# Mutating an antibody against the RNA polymerase omega subunit

A tyrosine on a helix, with a glutamine beside it and a methionine one turn along, is the landmark of this binding site. The target is the omega subunit of DNA-directed RNA polymerase from Lactobacillales, and the binder is an antibody Fv.

Target sequence: MLLEPSLDRLMDRIDSQYSLVMLAAKRAHQLDEAEDLADERLLDHYKSERNIGKALEEIESGDLVIDSSKLKGE

Starting antibody: VH: EVQLVQSGAEVKKPGSSVKVSCKASGGSFRRHIYSWVRQAPGQGLEWMGAILLILDATNYAQKFQGRVTITADESTSTAYMELSSLRSEDTAVYYCARPPRRYNPDHYWGQGTLVTVSS VL: NFMLTQPHSVSESPGKTVTISCTRSSGSISSNYVQWYQQRPGSAPTTVIYEDNKRASGVPDRFSGSIDSSSNSASLTISGLKTEDEADYYCQSLDSSDIEFIFGGGTKLTVL

The two are predicted to dock like this:
């Protein structure tokens, strides 16, 4: 049982921990700016109260992704 | 071959701002993360933040939130770090770095830029 | 946030093996990858280990990284010490709650 997103599950979705950081930061900012969070949510339920934790959960579930071709180079 | 070349040393007054540049050679500038790390004299390394242009994403350490702005110009392959409201404890060498990705173990660091804040 | 604690200094003779520890103050060291950096006097840092135990390009195989969950620590081990290994060494890991990277305080390695 995960009390927070596991590194192993997150790294199944993304090609570096730095890329994970950048995606999570961008997503958390989007959630911070939303006036109606219900319209912006990708999951029905979140364990985290903080938007950065919610972003990590969306990445772990696979509902928030990066096109891997954008990250592997030219 | 990739190199990160930073702008020259600067002397600044308290309360002012500094903007340090980091020019990357090689291709694929917008697909790489560029991070900033500083080191006060005789002290350790401190992470400040990073940018990834292809995602239009920036991330800052809490300590610098509100004072640091990291930007990049794809046309010149240059990343920038601007630190505002300078104080004497901001005196440090500022480094840019390009961290690795899966399947690319290459890591690059700029030569460092000394910023001195004195009254 | 957490702290990463390293010994202030370590020393060892050429040809011998040294281990530099990096202990996480709260939360598990296994929660996020650990990186190791080398900084020779007057020079920029270079990356030696990333993702706990992977060597960066150009780093000799006598450098290795490991994780010990029972002591909540990471270690950098350098075998066959050479005088050129004399440098400061920093560990680093991600604080995923604030999504920022934390450096250890650094260890000065002296090679006799």
């Amino acid at each position: 049982m995960l009390l927070e997103p596991s590194l192993d599950r997150l790294m199944d979705r993304i090609d570096s921990q730095y890329s994970l950081v950048m995606l999570a930061a961008k997503r958390a900012h989007q959630l911070d700016e939303a006036e109606d969070l219900a319209d912006e949510r990708l999951l029905d339920h979140y364990k985290s109260e903080r938007n950065i934790g919610k972003a990590l959960e969306e990445i772990e579930s696979g509902d928030l992704v990066i096109d891997s071709s954008k990250l592997k180079g030219e | 071959e990739v190199q990160l070349v930073q702008s020259g040393a600067e002397v600044k007054k308290p309360g002012s701002s500094v903007k340090v540049s980091c020019k990357a050679s090689g291709g694929s500038f917008r697909r790489h993360i560029y991070s900033w790390v500083r080191q006060a004299p005789g002290q350790g390394l401190e992470w400040m933040g990073a940018i990834l242009l292809i995602l239009d994403a920036t991330n800052y350490a809490q300590k610098f939130q509100g004072r640091v702005t990291i930007t990049a110009d794809e046309s010149t392959s240059t990343a920038y770090m601007e630190l505002s409201s300078l104080r004497s404890e901001d005196t440090a060498v500022y480094y840019c770095a390009r961290p690795p990705r899966r399947y690319n173990p290459d890591h690059y660091w700029g030569q460092g830029t000394l910023v001195t804040v004195s009254s | 946030n957490f702290m990463l604690t390293q010994p202030h200094s370590v020393s060892e003779s050429p040809g011998k093996t040294v281990t530099i520890s990096c202990t996480r103050s709260s939360g598990s060291i296994s929660s996020n990858y650990v990186q190791w950096y080398q900084q020779r006097p007057g020079s920029a840092p270079t990356t030696v280990i990333y993702e706990d135990n992977k060597r960066a390009s150009g780093v000799p195989d006598r450098f290795s990284g490991s994780i010990d969950s029972s002591s909540n620590s990471a270690s950098l081990t350098i075998s066959g010490l050479k005088t050129e290994d004399e440098a400061d060494y920093y560990c680093q890991s991600l604080d995923s709650s604030d999504i920022e990277f934390i450096f250890g305080g650094g260890t000065k390695l002296t090679v006799l």

All structures and binding outcomes here are computed predictions, not measurements. Numbering is sequential along each chain. Antibody residues carry VH or VL, and unprefixed residues belong to the target, like that trio of Y18, Q17 and M22. Each variant is compared with the parent sequence, the best design so far.

## VH R31N

VH R31 hydrogen-bonds to the backbone of K70 and G73 and rests against G73 and E74. What happens with a shorter, neutral asparagine?

Predicted binding is about the same, and the parent sequence stays. The asparagine only grazes K70 and E74, suggesting that the arginine's bonds to the target's tail add little.

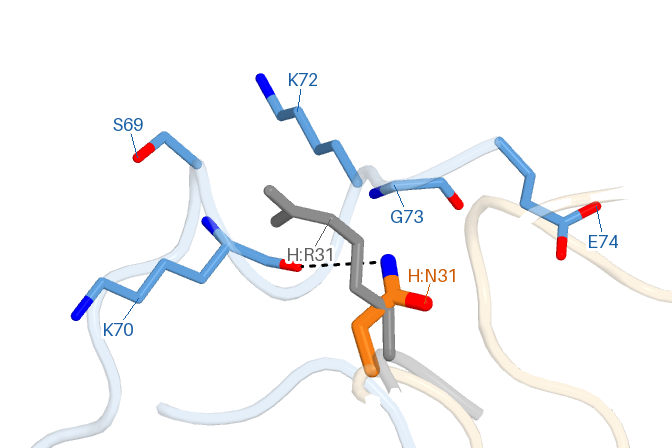
VH R31N near K70, G73 and E74, with the old side chain gray, the new one orange and target residues blue. The close-ups each come from a single predicted structure, whose polar contacts are dashed; the discussion ignores those that don't recur across predictions.

## VH S35F, VH P99V and VL S31W

VH S35 has no lasting target contact, VH P99 lies against Y18, and VL S31 brushes L7. How do two aromatics and a valine fare?

Predicted binding is weaker. The antibody cannot be placed reliably, so no contacts explain the result, though added bulk is a possible cause.

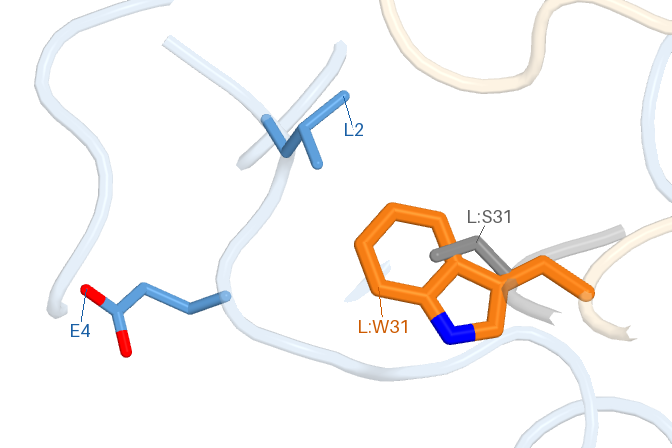
VL S31W with the target's L2 and E4.

## VH A50Y, VH L52F and VH Y103F

VH A50 and VH L52 both touch M22, while VH Y103 meets K72. What if the first two gain rings and the third loses its hydroxyl?

The variant has weaker predicted binding and an uncertain pose. Two rings may crowd M22, but neither is tested alone.

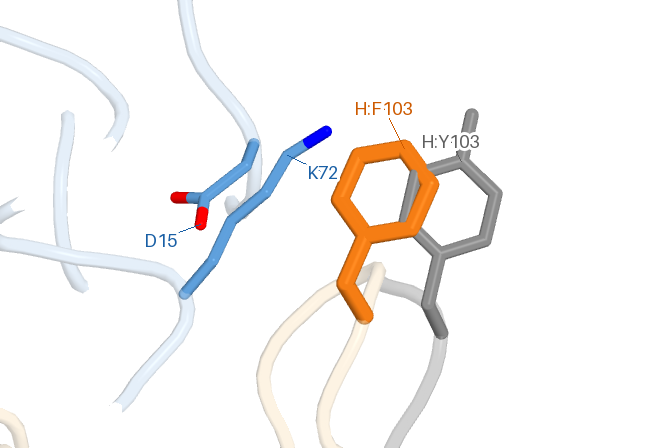
VH Y103F near D15 and K72, with the variant overlaid on the parent's pose.

## VH R31N, VH L55I and VH N104D

VH R31 holds the target's tail, VH L55 contacts L23 and I66 while its backbone bonds to K26, and VH N104 has no regular partner. What do asparagine, isoleucine and aspartate do together?

Predicted binding is stronger, and this becomes the parent sequence. VH I55 adds M22 to the leucine's contacts, VH N31 meets L71, and Q17 switches its hydrogen bond from VL N32 to VL Q35. Since VH R31N alone is neutral, the gain probably involves the other mutations.

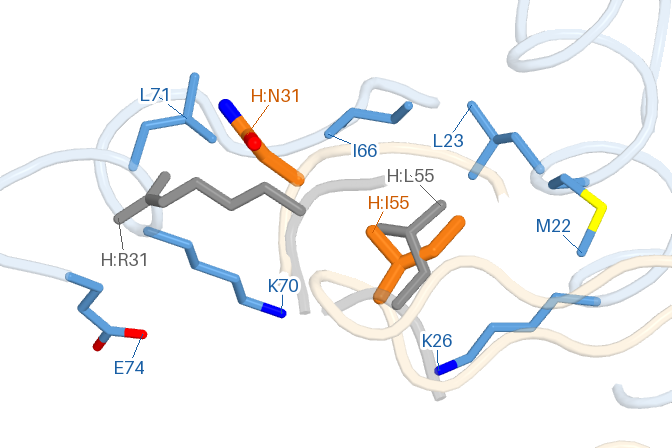
VH L55I and VH R31N with M22, L23, K26, I66 and L71.

## VH T58A

VH T58 only skims M22. Does trimming it to alanine matter?

It does: predicted binding is weaker. The alanine skims M22 too, so local contacts offer no explanation. Farther off, Q17 returns from VL Q35 to VL N32, hinting at an indirect effect.

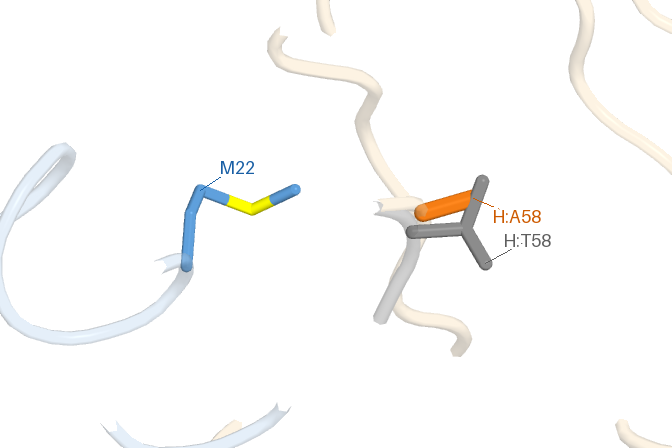
VH T58A beside M22.

## VL F101S

VL F101 sets its ring against Q17, Y18 and V21. What does a small, polar serine do here?

It makes predicted binding weaker. The serine has no lasting target contact, and the pose shifts, bringing Y18 against VH W47 and VH A50. The ring probably helps seat this helix.

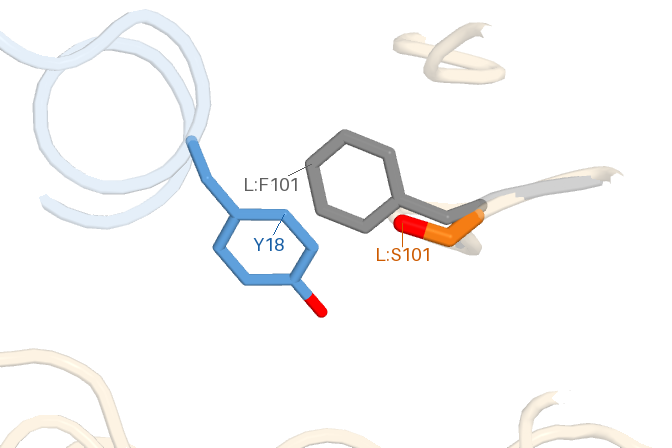
VL F101S and Y18, with the parent antibody overlaid on the new pose.

## VH P99R, VL S31W and VL S97D

VH P99 contacts Y18, VL S31 grazes L3 and L7, and the backbone of VL S97 bonds to R50. What comes of adding two charges and a tryptophan?

Predicted binding is far weaker, with no dependable pose. Burying an arginine beside Y18 could be costly, although the other mutations may contribute.

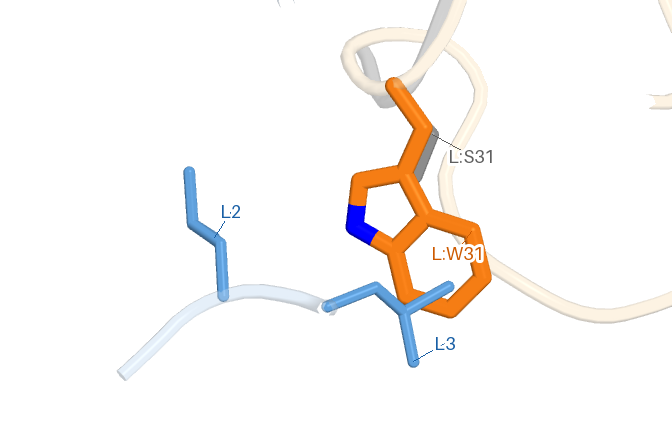
VL S31W near L2 and L3, with the variant overlaid on the parent's pose.

## VH N31F

VH N31 rests on L71. How does phenylalanine compare beside that leucine?

Predicted binding comes out weaker. The ring still touches L71 but finds no new partner, while Q17 loses VL Q35 and VL F101. Extra hydrophobic surface seems to buy nothing at this edge.

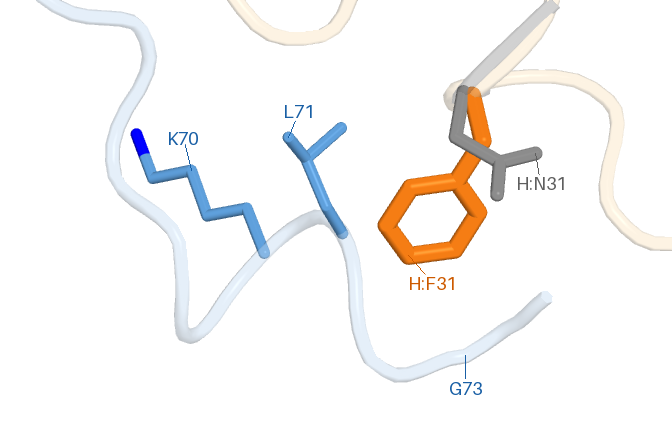
VH N31F with K70, L71 and G73.

## VH N31F, VH D56R and VL Q35L

VH N31 touches L71, VH D56 brushes K26, and VL Q35 hydrogen-bonds to Q17. What if the phenylalanine comes with an arginine and a leucine?

Now predicted binding is far weaker, and the placement is unreliable. Leucine cannot form the glutamine's hydrogen bond, and arginine may repel K26, so either could deepen the loss.

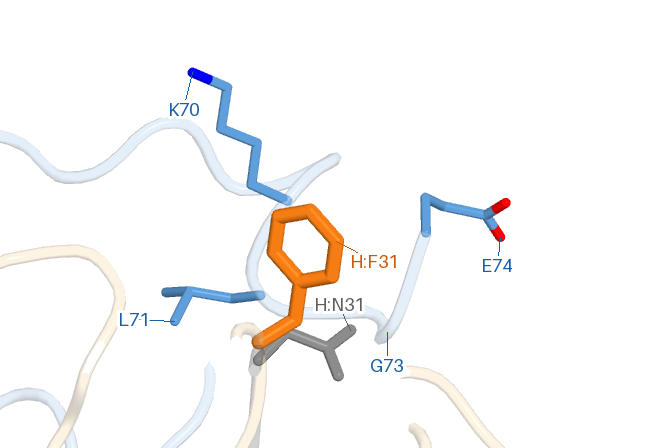
VH N31F with K70, L71, G73 and E74.

## VH P100Y

In the parent sequence, VH P100 lies against Y18. How does one tyrosine get on with another?

Predicted binding is weaker, even though the new ring keeps the Y18 contact and hydrogen-bonds to Q17. Y18 also gains bonds from VL Y37 and VL Q92. These contacts do not explain the loss; perhaps the rigid proline holds the loop in a useful shape.

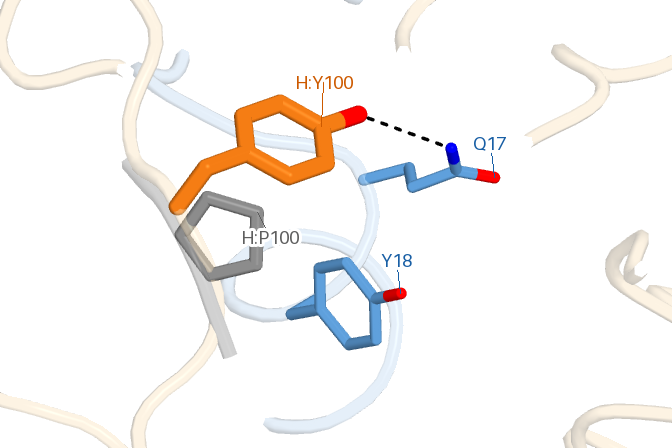
VH P100Y beside Q17 and Y18.

## VH I55E, VH A57M and VH R102L

VH I55 covers M22, L23 and I66, and VH A57 meets M22 and K26. VH R102 lies along D15 and bonds to the backbone of M11. What do glutamate, methionine and leucine bring?

The result is weaker predicted binding. VH M57 adds L23, but VH E55 loses M22 and L23, and VH L102 loses the M11 bond. Backbone bonds to K26 and D15 survive. Putting a charge on a hydrophobic patch is one plausible cost.

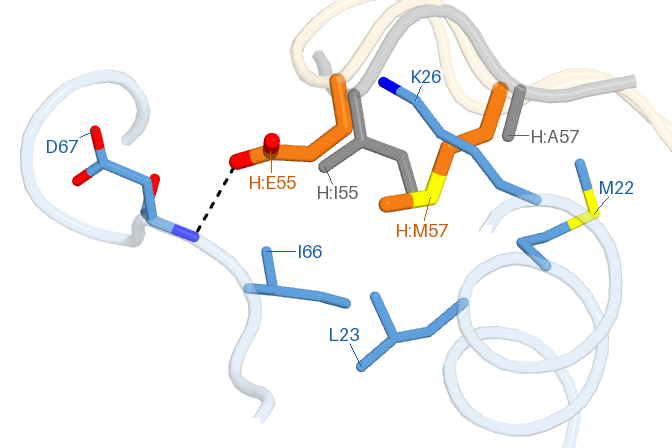
VH I55E and VH A57M with M22, L23, K26 and I66.

## VH I33L, VH T58I and VL Y33H

VH I33 contacts Y18, S19 and M22, VH T58 skims M22, and VL Y33 spans L7, M11 and Q17. What follows from three replacements of broadly similar size?

Far weaker predicted binding follows, without a trustworthy pose. Histidine may cover L7 and M11 poorly, or altered branching may disturb the fit around M22.

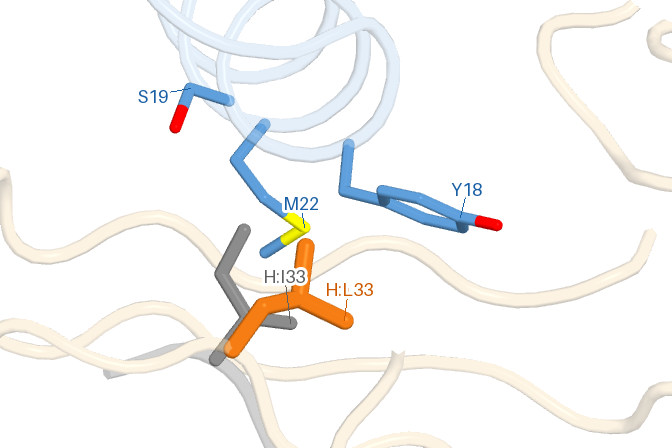
VH I33L near Y18, S19 and M22, with the variant overlaid on the parent's pose.

## VH P99M, VH R102M and VL I99V

VH P99 touches Y18, VH R102 bonds to the backbone of M11 and D15, and VL I99 meets I52. How do two methionines and a valine compare?

They leave predicted binding weaker. VH M99 keeps Y18, and VL V99 reaches both V21 and I52. VH M102 still touches D15 but loses both hydrogen bonds, which may account for part of the drop.

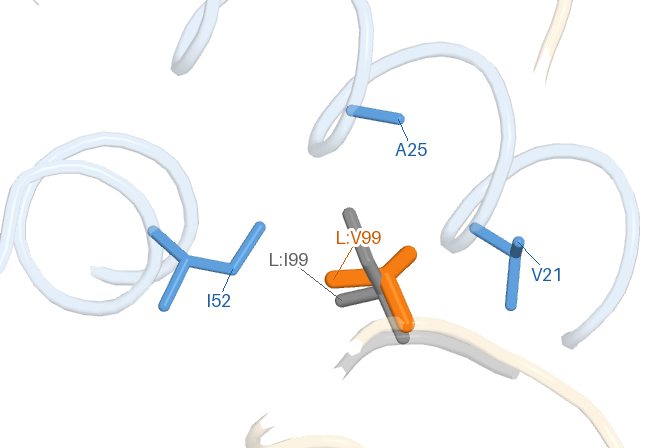
VL I99V with V21, A25 and I52.

## VH I51L

VH I51 hardly reaches M22. Does swapping it for its isomer change anything?

Predicted binding becomes weaker. Leucine is just as marginal a contact, but Y18 trades VH P100 for VH S35, VH W47 and VH A50, and Q17 loses its bond to VL Q35. The isoleucine may shape the binding surface from beneath.

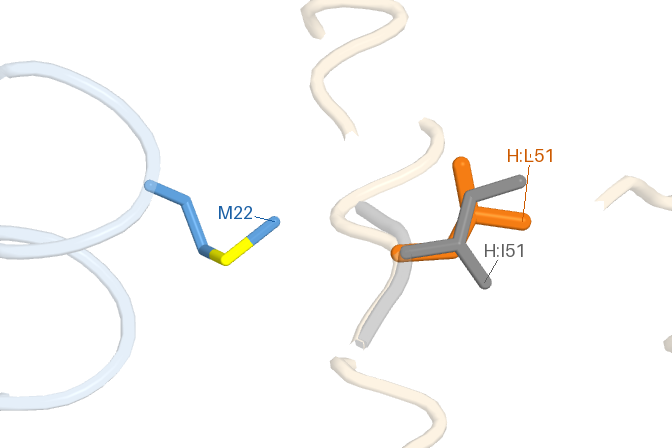
VH I51L beside M22.

## VL S96I

VL S96 makes glancing contact with I52. What does a larger, hydrophobic isoleucine do there?

It gives stronger predicted binding and joins the parent sequence. VL I96 reaches L56, probably extending the hydrophobic interface where serine falls short. Elsewhere, VH R101 settles against D15.

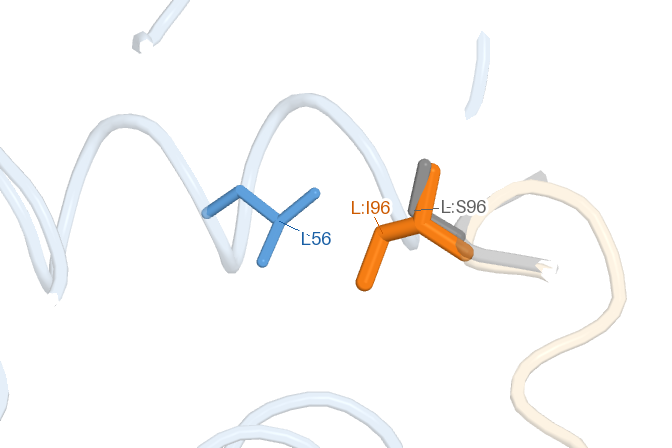
VL S96I beside L56.

## VH I55W, VH R101H and VL S31L

VH I55 now touches L23, K26 and I66, VH R101 forms a salt bridge with D15, and VL S31 grazes M1 and L7. What is the effect of tryptophan, histidine and leucine?

Together they make predicted binding weaker. The tryptophan spreads over S19, M22, L23, I66 and L71, but the histidine loses the salt bridge and the leucine merely brushes L7. Wider coverage may not repay the lost charge pair.

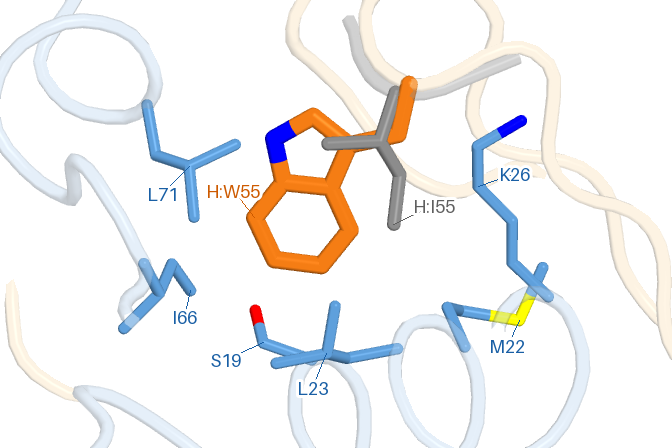
VH I55W with S19, M22, L23, K26, I66 and L71.

## VH I33V, VH P99A and VL I99A

VH I33 contacts Y18, S19 and M22, VH P99 touches Y18, and VL I99 meets A25 and I52. What happens when all three shrink?

Predicted binding is stronger, and all three enter the parent sequence. VH V33 keeps Y18 and M22, VH A99 keeps Y18, and VL A99 only skims V21 and A25. The backbone of VH P100 gains a hydrogen bond to S16. Less bulk may let the helix sit more snugly, though no single mutation can be credited.

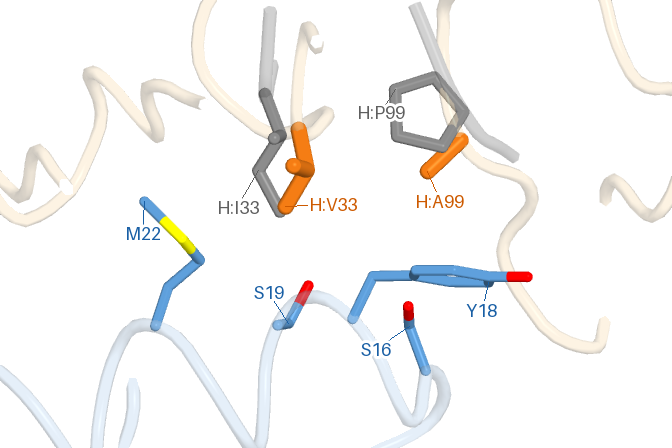
VH I33V and VH P99A with S16, Y18, S19 and M22.

## VH V33W, VH A57I and VH T58I

VH V33 touches Y18 and M22, VH A57 meets M22 and K26, and VH T58 grazes M22. What happens when all three grow?

Predicted binding is far weaker, and no reliable pose emerges. Crowding around M22 is a reasonable guess.

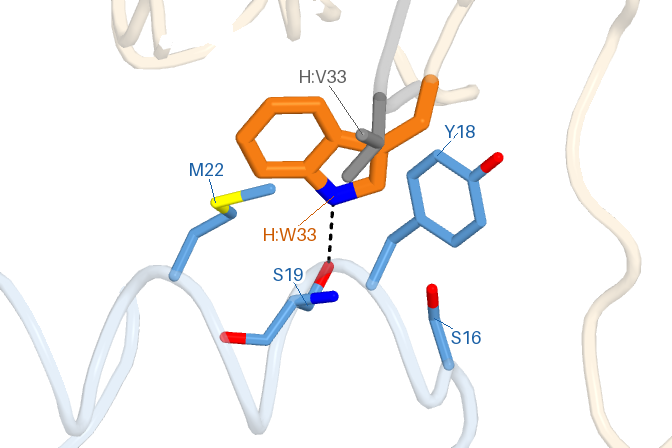
VH V33W with S16, Y18, S19 and M22.

## The final design and what the target wants

The best design combines VH R31N, VH I33V, VH L55I, VH P99A, VH N104D, VL S96I and VL I99A. Its predicted binding is far stronger than the starting antibody's, with moderate confidence in the modelled interface.

Final sequence: VH: EVQLVQSGAEVKKPGSSVKVSCKASGGSFRNHVYSWVRQAPGQGLEWMGAILLIIDATNYAQKFQGRVTITADESTSTAYMELSSLRSEDTAVYYCARAPRRYDPDHYWGQGTLVTVSS VL: NFMLTQPHSVSESPGKTVTISCTRSSGSISSNYVQWYQQRPGSAPTTVIYEDNKRASGVPDRFSGSIDSSSNSASLTISGLKTEDEADYYCQSLDISDAEFIFGGGTKLTVL

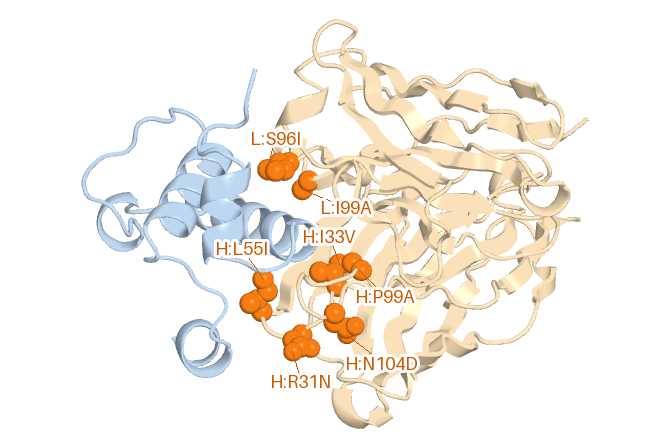
The final complex, with the target pale blue, the antibody pale orange and side chains that differ from the start as orange spheres.

Around Y18 and M22, the predictions favor compact side chains: valine at VH 33 and alanine at VH 50, VH 57 and VH 99, although this evidence comes from combined mutations. Single mutations support the ring of VL F101 and the proline at VH 100, both against Y18, and a hydrophobic VL I96 reaching L56.

On the flanks, they favor aliphatic VH I55 on L23 and I66, and aromatic VL Y33 over L7 and M11. The preferred polar contacts are VL Q35 bonding to Q17 and Y18, VH R101 pairing with D15, VH R102 holding the backbone of M11 and D15, and VH D56 pairing with K72. None of these positions is tested alone.

The predictions argue against extra bulk around the central helix, charge on its hydrophobic face, and stripping out those polar partners. Even VH I51 and VH T58, which scarcely reach the target, appear best left alone.